A binder at this site faces a problem of mixed chemistry. The target, a MerR-family HTH transcriptional regulator from Entomoplasmatales, presents aromatic and aliphatic side chains among charged groups and exposed backbone. Covering the oily parts releases water favorably, but any polar group buried with them needs a new partner.

The target sequence: MKKLYLKDISKEIDLPEYVLRFYDKKGLIPFMNRDENNYRYIYYDKVSWLKTISCLKKAGMPLKEIKKYVDLALVGEQTFEERLKIILKQEKETLKQIEVLKEQLEFIQYKKEFYNKKSK

The starting binder, a nanobody (VHH): QVQLVESGGGLVQPGGSLRLSCAASGFTFSEFAMTWVRQAPGKGPEWIAVILNNGIFVRTDSTKGRFTISRDNAKNTLYLQMTSLKPEDTALYYCAKLKIKDNTATIDYRGPGTQVTVSS

A model of the two together, with the target as the first chain:
């Protein structure tokens, strides 16, 4: 199975290597391996998992919750309900963030119109 | 061809201990995650623990920390150390090779299993 080292992983998922090391240090990447020279790598079939971890982090999920999600995913199908609960909670938080951003956009659009009217 | 052969089961008294072994062949053992699953009569399969190729493992709550999964990649062997055995632990125990499908560990191949019976 194809091995991807940190440089390859960084290109594949568009994250700097130091971010990947940080995630690994925090226990978010339990499938990370070390070769004979102690270089980090993952097997290619784990790329989708790492993309999921990155997306959850970008969505604002706390590291503790991401780690819980990853541990549940390792167990397999019997944890689908628990994982769904975590995702539904994050969906609610993300929808709240969208509403906040909509309010901020409305204010910015108001200011844009205000300054456009002051052409002089 | 993939082969998984379990051993070490048998009759044991409550409070006792057993060590199950699973001999693997026909694939590169050190590249794949492995699991132990048990099935009691009239019940569905119950995942006990998953171990990654690098030795990192996750246990389910079902055994309340009494069972420990481990592996020896040099010997192509998976282990389950069982302690403080109870009558409810009576089941067929089998090992399985895992694959990743849709970000979830799923069973690719399983062995025929070894019977564990906990009785006075």
């Amino acid at each position: 199975m194809k091995k991807l080292y940190l440089k390859d992983i960084s290109k594949e998922i568009d994250l700097p290597e130091y971010v990947l090391r940080f995630y690994d240090k925090k226990g978010l990447i339990p499938f990370m391996n070390r070769d004979e020279n102690n270089y980090r790598y993952i097997y290619y079939d784990k790329v989708s998992w790492l993309k999921t971890i990155s997306c959850l982090k970008k969505a604002g999920m706390p590291l503790k919750e991401i780690k819980k999600y990853v541990d549940l995913a390792l167990v397999g199908e019997q944890t689908f309900e628990e994982r769904l609960k975590i995702i539904l909670k994050q969906e609610k938080e993300t929808l709240k963030q969208i509403e906040v951003l909509k309010e901020q956009l409305e204010f910015i659009q108001y200011k844009k119109e205000f300054y456009n009217k002051k052409s002089k | 061809q993939v082969q998984l052969v379990e051993s070490g089961g048998g009759l044991v008294q409550p409070g006792g201990s057993l060590r199950l072994s699973c001999a693997a062949s026909g694939f590169t053992f050190s590249e794949f995650a492995m699991t132990w699953v048990r099935q009691a009569p009239g019940k569905g399969p119950e995942w006990i623990a998953v171990i990654l190729n690098n030795g990192i493992f996750v246990r389910t709550d079902s055994t309340k920390g009494r069972f420990t999964i481990s592996r020896d990649n040099a010997k192509n062997t998976l282990y389950l150390q069982m302690t403080s055995l109870k009558p409810e632990d009576t089941a067929l125990y089998y090992c399985a090779k895992l694959k990743i499908k849709d970000n979830t560990a799923t069973i690719d191949y399983r062995g025929p299993g070894t019977q564990v019976t906990v009785s006075s």

Every structure and binding outcome here comes from computation rather than experiment. Residues are numbered sequentially along each chain, not by an antibody scheme. Each mutant makes one swap in the parent, the best design so far, and is compared with it.

## Mutant 1: position 100

Suppose we swap I to V at position 100, where the CDR3 isoleucine rests against the target's K46 and W49. What happens to binding?

Predicted binding increases, and this mutant becomes the parent. Valine keeps the same partners, while the binder's A105 gains contact with target W49 and its N103 loses a hydrogen bond to that residue's backbone. The swap may let the loop settle differently against the tryptophan.

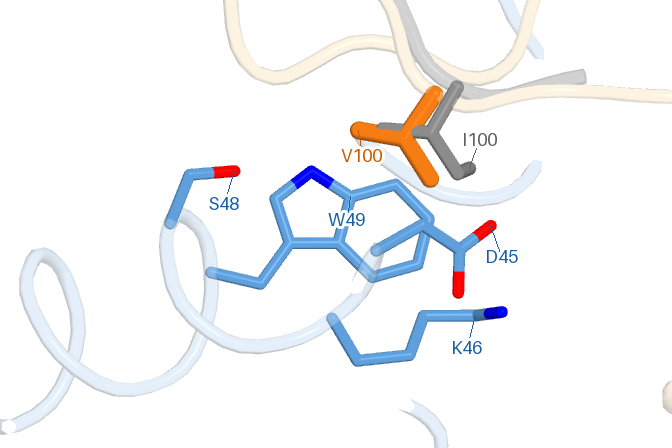
I to V at position 100, with the old side chain in gray, the new one in orange, and target D45, K46, S48 and W49 in blue. Each close-up shows one of several predicted models, with close polar atoms joined by dashes; the text follows the consensus of the predictions, so the two can differ.

## Mutant 2: position 31

In CDR1, E31 hydrogen-bonds to the backbone of target M1 and lies against M1 and Y43. Is E to F at position 31 bad news for binding?

Yes, the prediction is very bad news, and E31 stays. No reliable bound arrangement emerges, so there are no new contacts to inspect. A phenyl ring cannot replace the glutamate's hydrogen bond, which may be part of the cost.

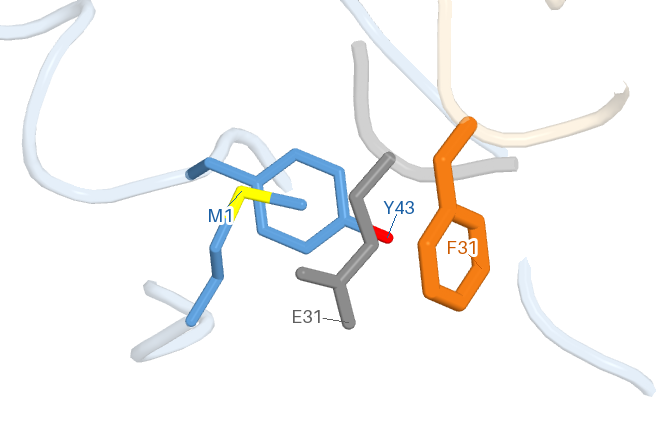
E to F at position 31, with target M1 and Y43.

## Mutant 3: position 104

In this parent, T104 of CDR3 touches the target's F80. Would T to I at position 104 leave the nanobody binding any differently?

Yes, it is predicted to bind far more weakly, so threonine stays. The mutant cannot be placed on the target with confidence. Isoleucine removes a hydroxyl and adds hydrocarbon near the target's charged E77 and R83, a plausible mismatch.

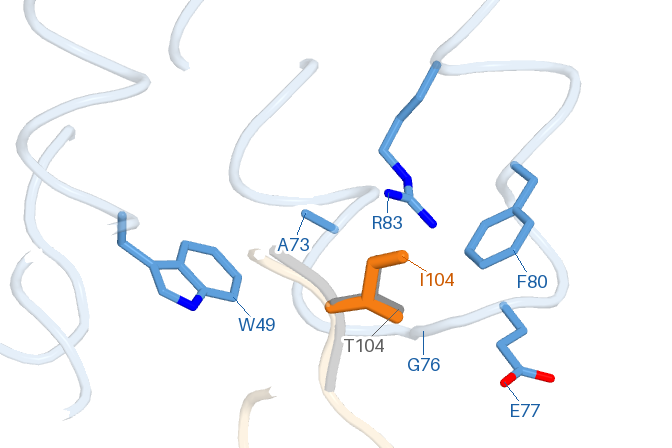
T to I at position 104, with target W49, A73, G76, E77, F80 and R83.

## Mutant 4: position 33

A33 in CDR1 makes no lasting contact with the target. What happens to binding if we swap A to F at position 33?

Predicted binding increases greatly, and the swap is carried forward. The ring reaches the target's F31, K46 and L74. It probably fills space that a methyl group leaves empty, covering oily side chains and the hydrocarbon stem of the lysine.

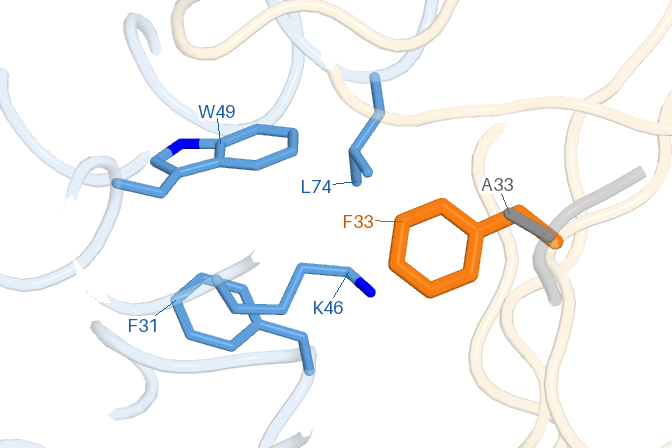
A to F at position 33, with target F31, K46, W49 and L74.

## Mutant 5: position 98

L98 in CDR3 has no consistent partner on the target. Is L to Y at position 98 bad news?

Yes, modelled binding weakens, and leucine stays. Tyrosine does form a hydrogen bond to the backbone of target V75, so the contacts do not explain the loss. Perhaps fitting the ring into the loop costs more than the bond returns.

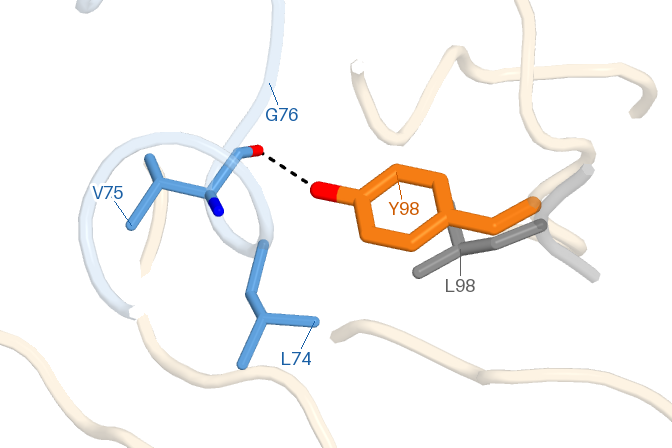
L to Y at position 98, with target L74, V75 and G76.

## Mutant 6: position 101

K101 in CDR3 does not steadily touch the target. Would K to F at position 101 make the mutant bind differently from the parent?

Yes, far more weakly in the prediction, and lysine is kept. No dependable complex emerges, and there is no lost lysine contact to blame. An oily ring in place of a water-loving charge might disturb the shape of CDR3.

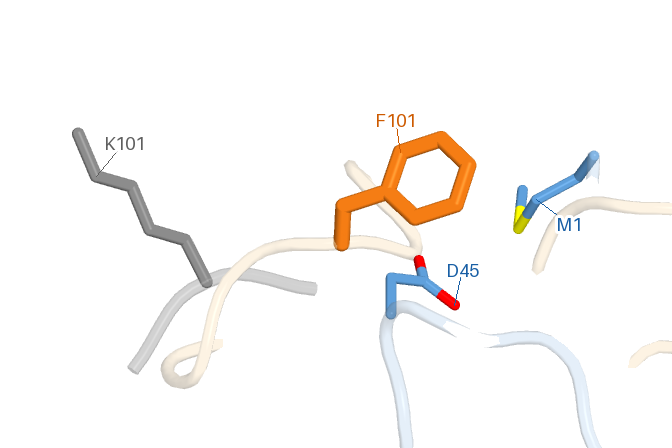
K to F at position 101, laid onto the parent's pose, with target M1 and D45.

## Mutant 7: position 56

Take I to Y at position 56, where the CDR2 isoleucine leans on the target's P30. What happens to binding?

Computed binding increases, and tyrosine joins the parent. It keeps contact with target P30, reaches L74 and hydrogen-bonds to D71. Elsewhere, the backbone of binder N103 gains a hydrogen bond to target R83, while binder F33 loses touch with target F31. Tyrosine seems suited to this mixed patch, offering a ring to the nonpolar residues and a hydroxyl to the acid.

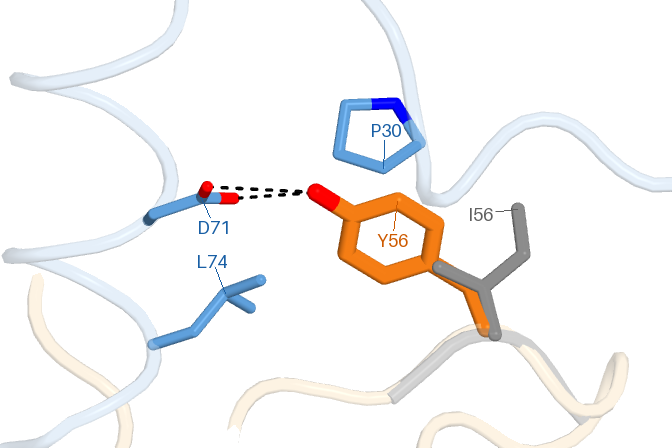
I to Y at position 56, with target P30, D71 and L74.

## Mutant 8: position 52

L52 in CDR2 nestles among the target's P30, F31 and L74. Is L to D at position 52 bad news for binding?

Yes, predicted binding falls sharply, and leucine remains. The mutant's placement is too uncertain to read contacts from. The likely trouble is that aspartate must shed water to enter an oily patch that offers its charge no compensation.

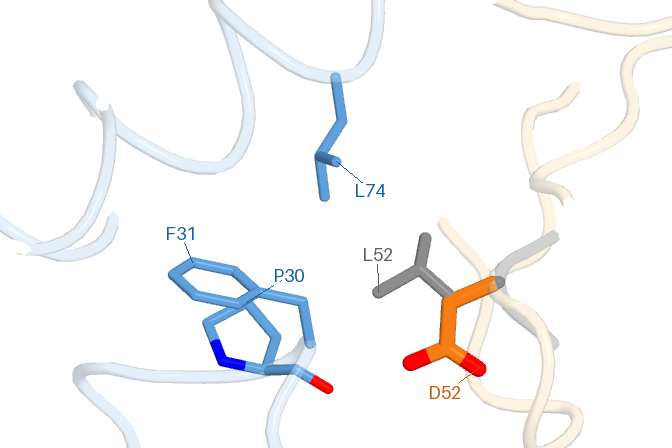
L to D at position 52, laid onto the parent's pose, with target P30, F31 and L74.

## Mutant 9: position 100

The parent's V100 contacts target K46 and W49. Would V to M at position 100 change how the nanobody binds?

No, predicted binding is essentially the same, so valine stays. Methionine touches the same residues. Binder F33 loses target W49, and binder N103 trades its backbone hydrogen bonds with target W49 and R83 for a bond to the W49 backbone. Since methionine matches valine while isoleucine trails it, shape probably matters more here than size alone.

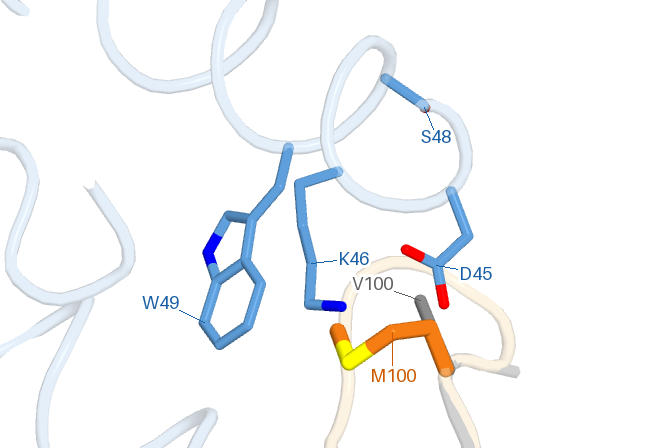
V to M at position 100, with target D45, K46, S48 and W49.

## Mutant 10: position 56

The binder's Y56 lies against target P30 and L74 and hydrogen-bonds to D71. What happens with Y to Q at position 56?

Predicted binding decreases, and tyrosine is retained. Glutamine bonds to the backbone of target P30 but gives up the ring's packing and the link to D71. Binder A105 also loses target W49. Polarity alone appears a poor substitute for a side chain that can both pack and bond.

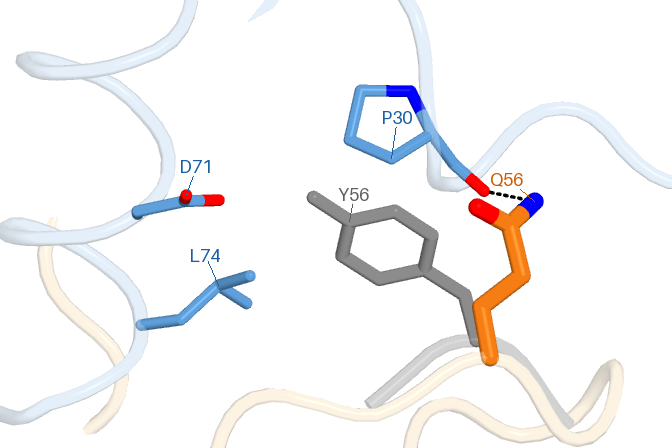
Y to Q at position 56, with target P30, D71 and L74.

## Mutant 11: position 105

A105 in CDR3 touches target W49 and L74 and shares a backbone-to-backbone hydrogen bond with A73. Is A to V at position 105 bad news?

Yes, binding is expected to weaken, and alanine stays. Valine keeps the packing but loses the backbone bond. Binder N103 also loses its backbone bonds to target W49 and R83. Target L74 now meets binder V58 instead of V50, and binder W47 reaches target Q78. The branched side chain may prop the loop too far out for its backbone to bond well.

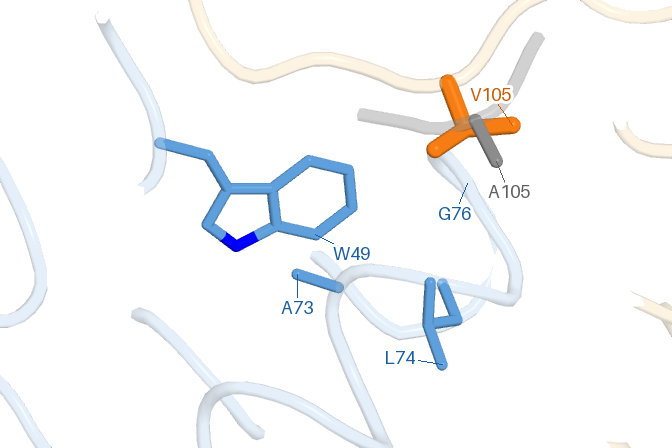
A to V at position 105, with target W49, A73, L74 and G76.

## Mutant 12: position 50

V50 in CDR2 sits against the target's L74. Would V to Y at position 50 leave binding any different?

Yes, it is computed to be far weaker, and valine is kept. Tyrosine touches target L74 and V75 and hydrogen-bonds to the side chain and backbone of D71. However, binder Y56 loses target L74, and binder N103 loses its backbone bond to target R83. The large ring probably crowds an arrangement that already fits, so its added contacts are misleading.

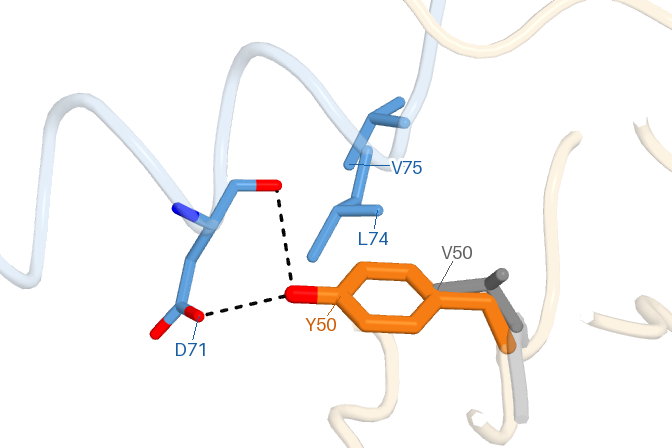
V to Y at position 50, with target D71, L74 and V75.

## Mutant 13: position 104

The binder's T104 now rests on target G76 and E77 and hydrogen-bonds to R83. What happens if we introduce T to H at position 104?

Predicted binding stays put, and so does the parent. Histidine contacts target A73, G76, E77 and R83, without the hydrogen bond. Target W49 gains bonds to the backbones of binder K101 and D102, but loses its packing with F33 and N103 and its bond to the N103 backbone. Given the isoleucine result, this position seems to accept extra bulk if some polarity comes with it.

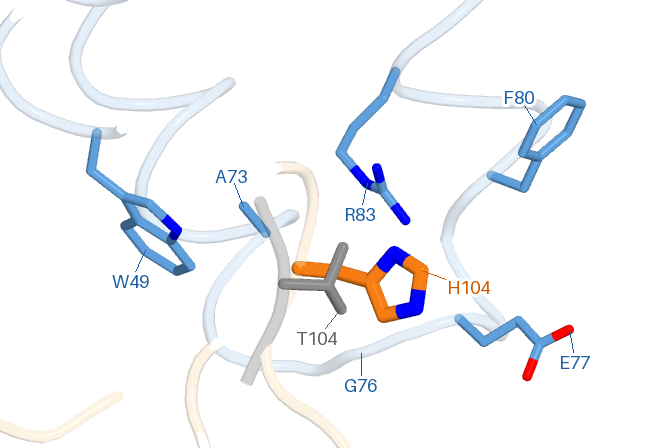
T to H at position 104, with target W49, A73, G76, E77, F80 and R83.

## Mutant 14: position 103

N103 in CDR3 touches target W49, hydrogen-bonds to T52 and the S48 backbone, and uses its own backbone to bond with W49 and R83. Is N to I at position 103 bad news?

Yes, modelled binding drops, and asparagine stays. Isoleucine keeps only the packing with target W49 and the backbone bond to R83, while binder A105 loses W49. It apparently gives up polar links without finding enough new surface to pay for them.

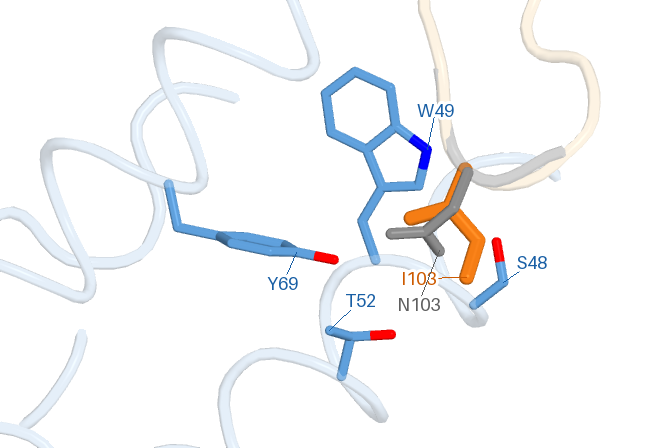
N to I at position 103, with target S48, W49, T52 and Y69.

## Mutant 15: position 58

V58 in CDR2 contacts the target's D71. Would V to Y at position 58 set the mutant's binding apart from the parent's?

No, the prediction is about the same, and valine remains. Tyrosine keeps target D71 and adds V75. This position may lie toward the rim, where a ring fits but buries little.

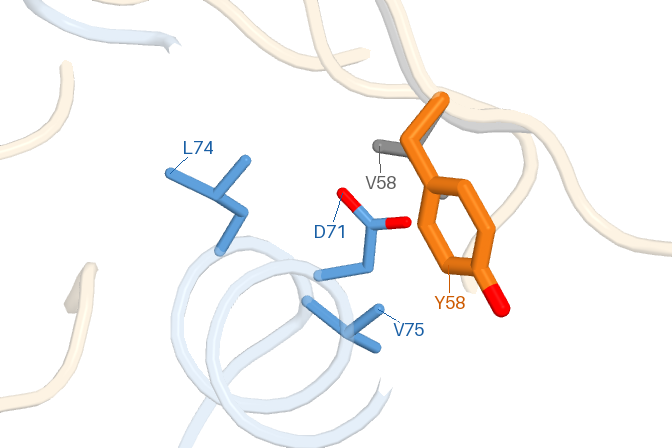
V to Y at position 58, with target D71, L74 and V75.

## Mutant 16: position 53

Consider N to D at position 53, where the CDR2 asparagine hydrogen-bonds to the target's N33. What happens to binding?

Computed binding holds steady, and the parent keeps asparagine. Aspartate also bonds to target N33. Both side chains offer an oxygen at a similar reach, which may be all this contact requires.

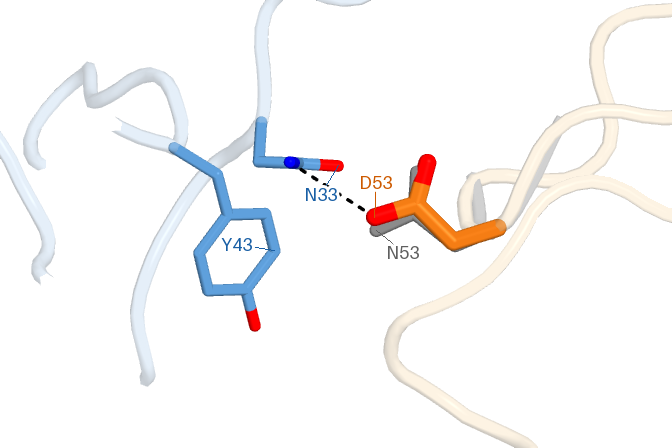
N to D at position 53, with target N33 and Y43.

## Mutant 17: position 103

The binder's N103 still lies against target W49, with hydrogen bonds to S48, W49, T52 and R83. Is N to F at position 103 bad news?

No, it is predicted to be neither good nor bad, and the parent stands. Of those bonds, only the backbone link to target R83 survives, and binder F33 and A105 lose target W49. In exchange, the ring spreads across target W49, T52, Y69 and A73. This broader packing, which isoleucine lacks, plausibly offsets the losses.

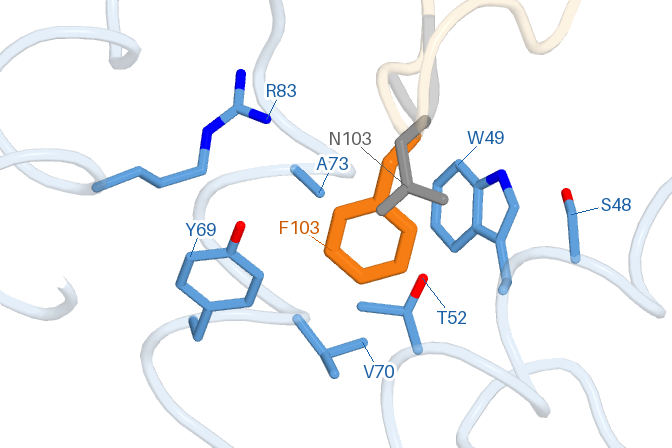
N to F at position 103, with target S48, W49, T52, Y69, V70, A73 and R83.

## What this target wants

The best design overall is mutant 7, which combines A to F at position 33, I to Y at position 56 and I to V at position 100. It is predicted to bind far better than the starting nanobody, and its interface is modelled with confidence.

Its sequence: QVQLVESGGGLVQPGGSLRLSCAASGFTFSEFFMTWVRQAPGKGPEWIAVILNNGYFVRTDSTKGRFTISRDNAKNTLYLQMTSLKPEDTALYYCAKLKVKDNTATIDYRGPGTQVTVSS

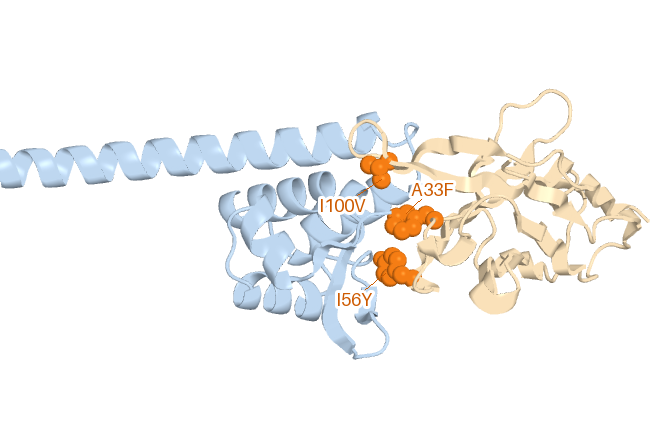
The whole final complex, with the target in pale blue, the binder in pale orange and the side chains that differ from the start as orange spheres.

The predictions favor a close-fitting nonpolar cover over the target's P30, F31, W49 and L74. The binder supplies it with an aromatic ring at 33, leucine at 52, valine or methionine at 100, and a tyrosine at 56 that also bonds to target D71. Compact residues are preferred alongside them, with valine at 50 and alanine at 105.

Around this core, they favor polar side chains on the binder: glutamate at 31, asparagine or aspartate at 53, and threonine or histidine at 104. Binder N54 bonds to the backbone of target P30 and M32, though no mutant tests it. Position 103 can use either asparagine's hydrogen bonds or phenylalanine's broad packing, and 58 accepts valine or tyrosine.

The predictions advise against a negative charge at binder position 52, added bulk at 50 or 105, trading tyrosine for glutamine at 56, and isoleucine at 103 or 104. They also disfavor the rings tried at 31, 98 and 101. An aromatic side chain appears to help where it finds both room and nonpolar target surface to cover.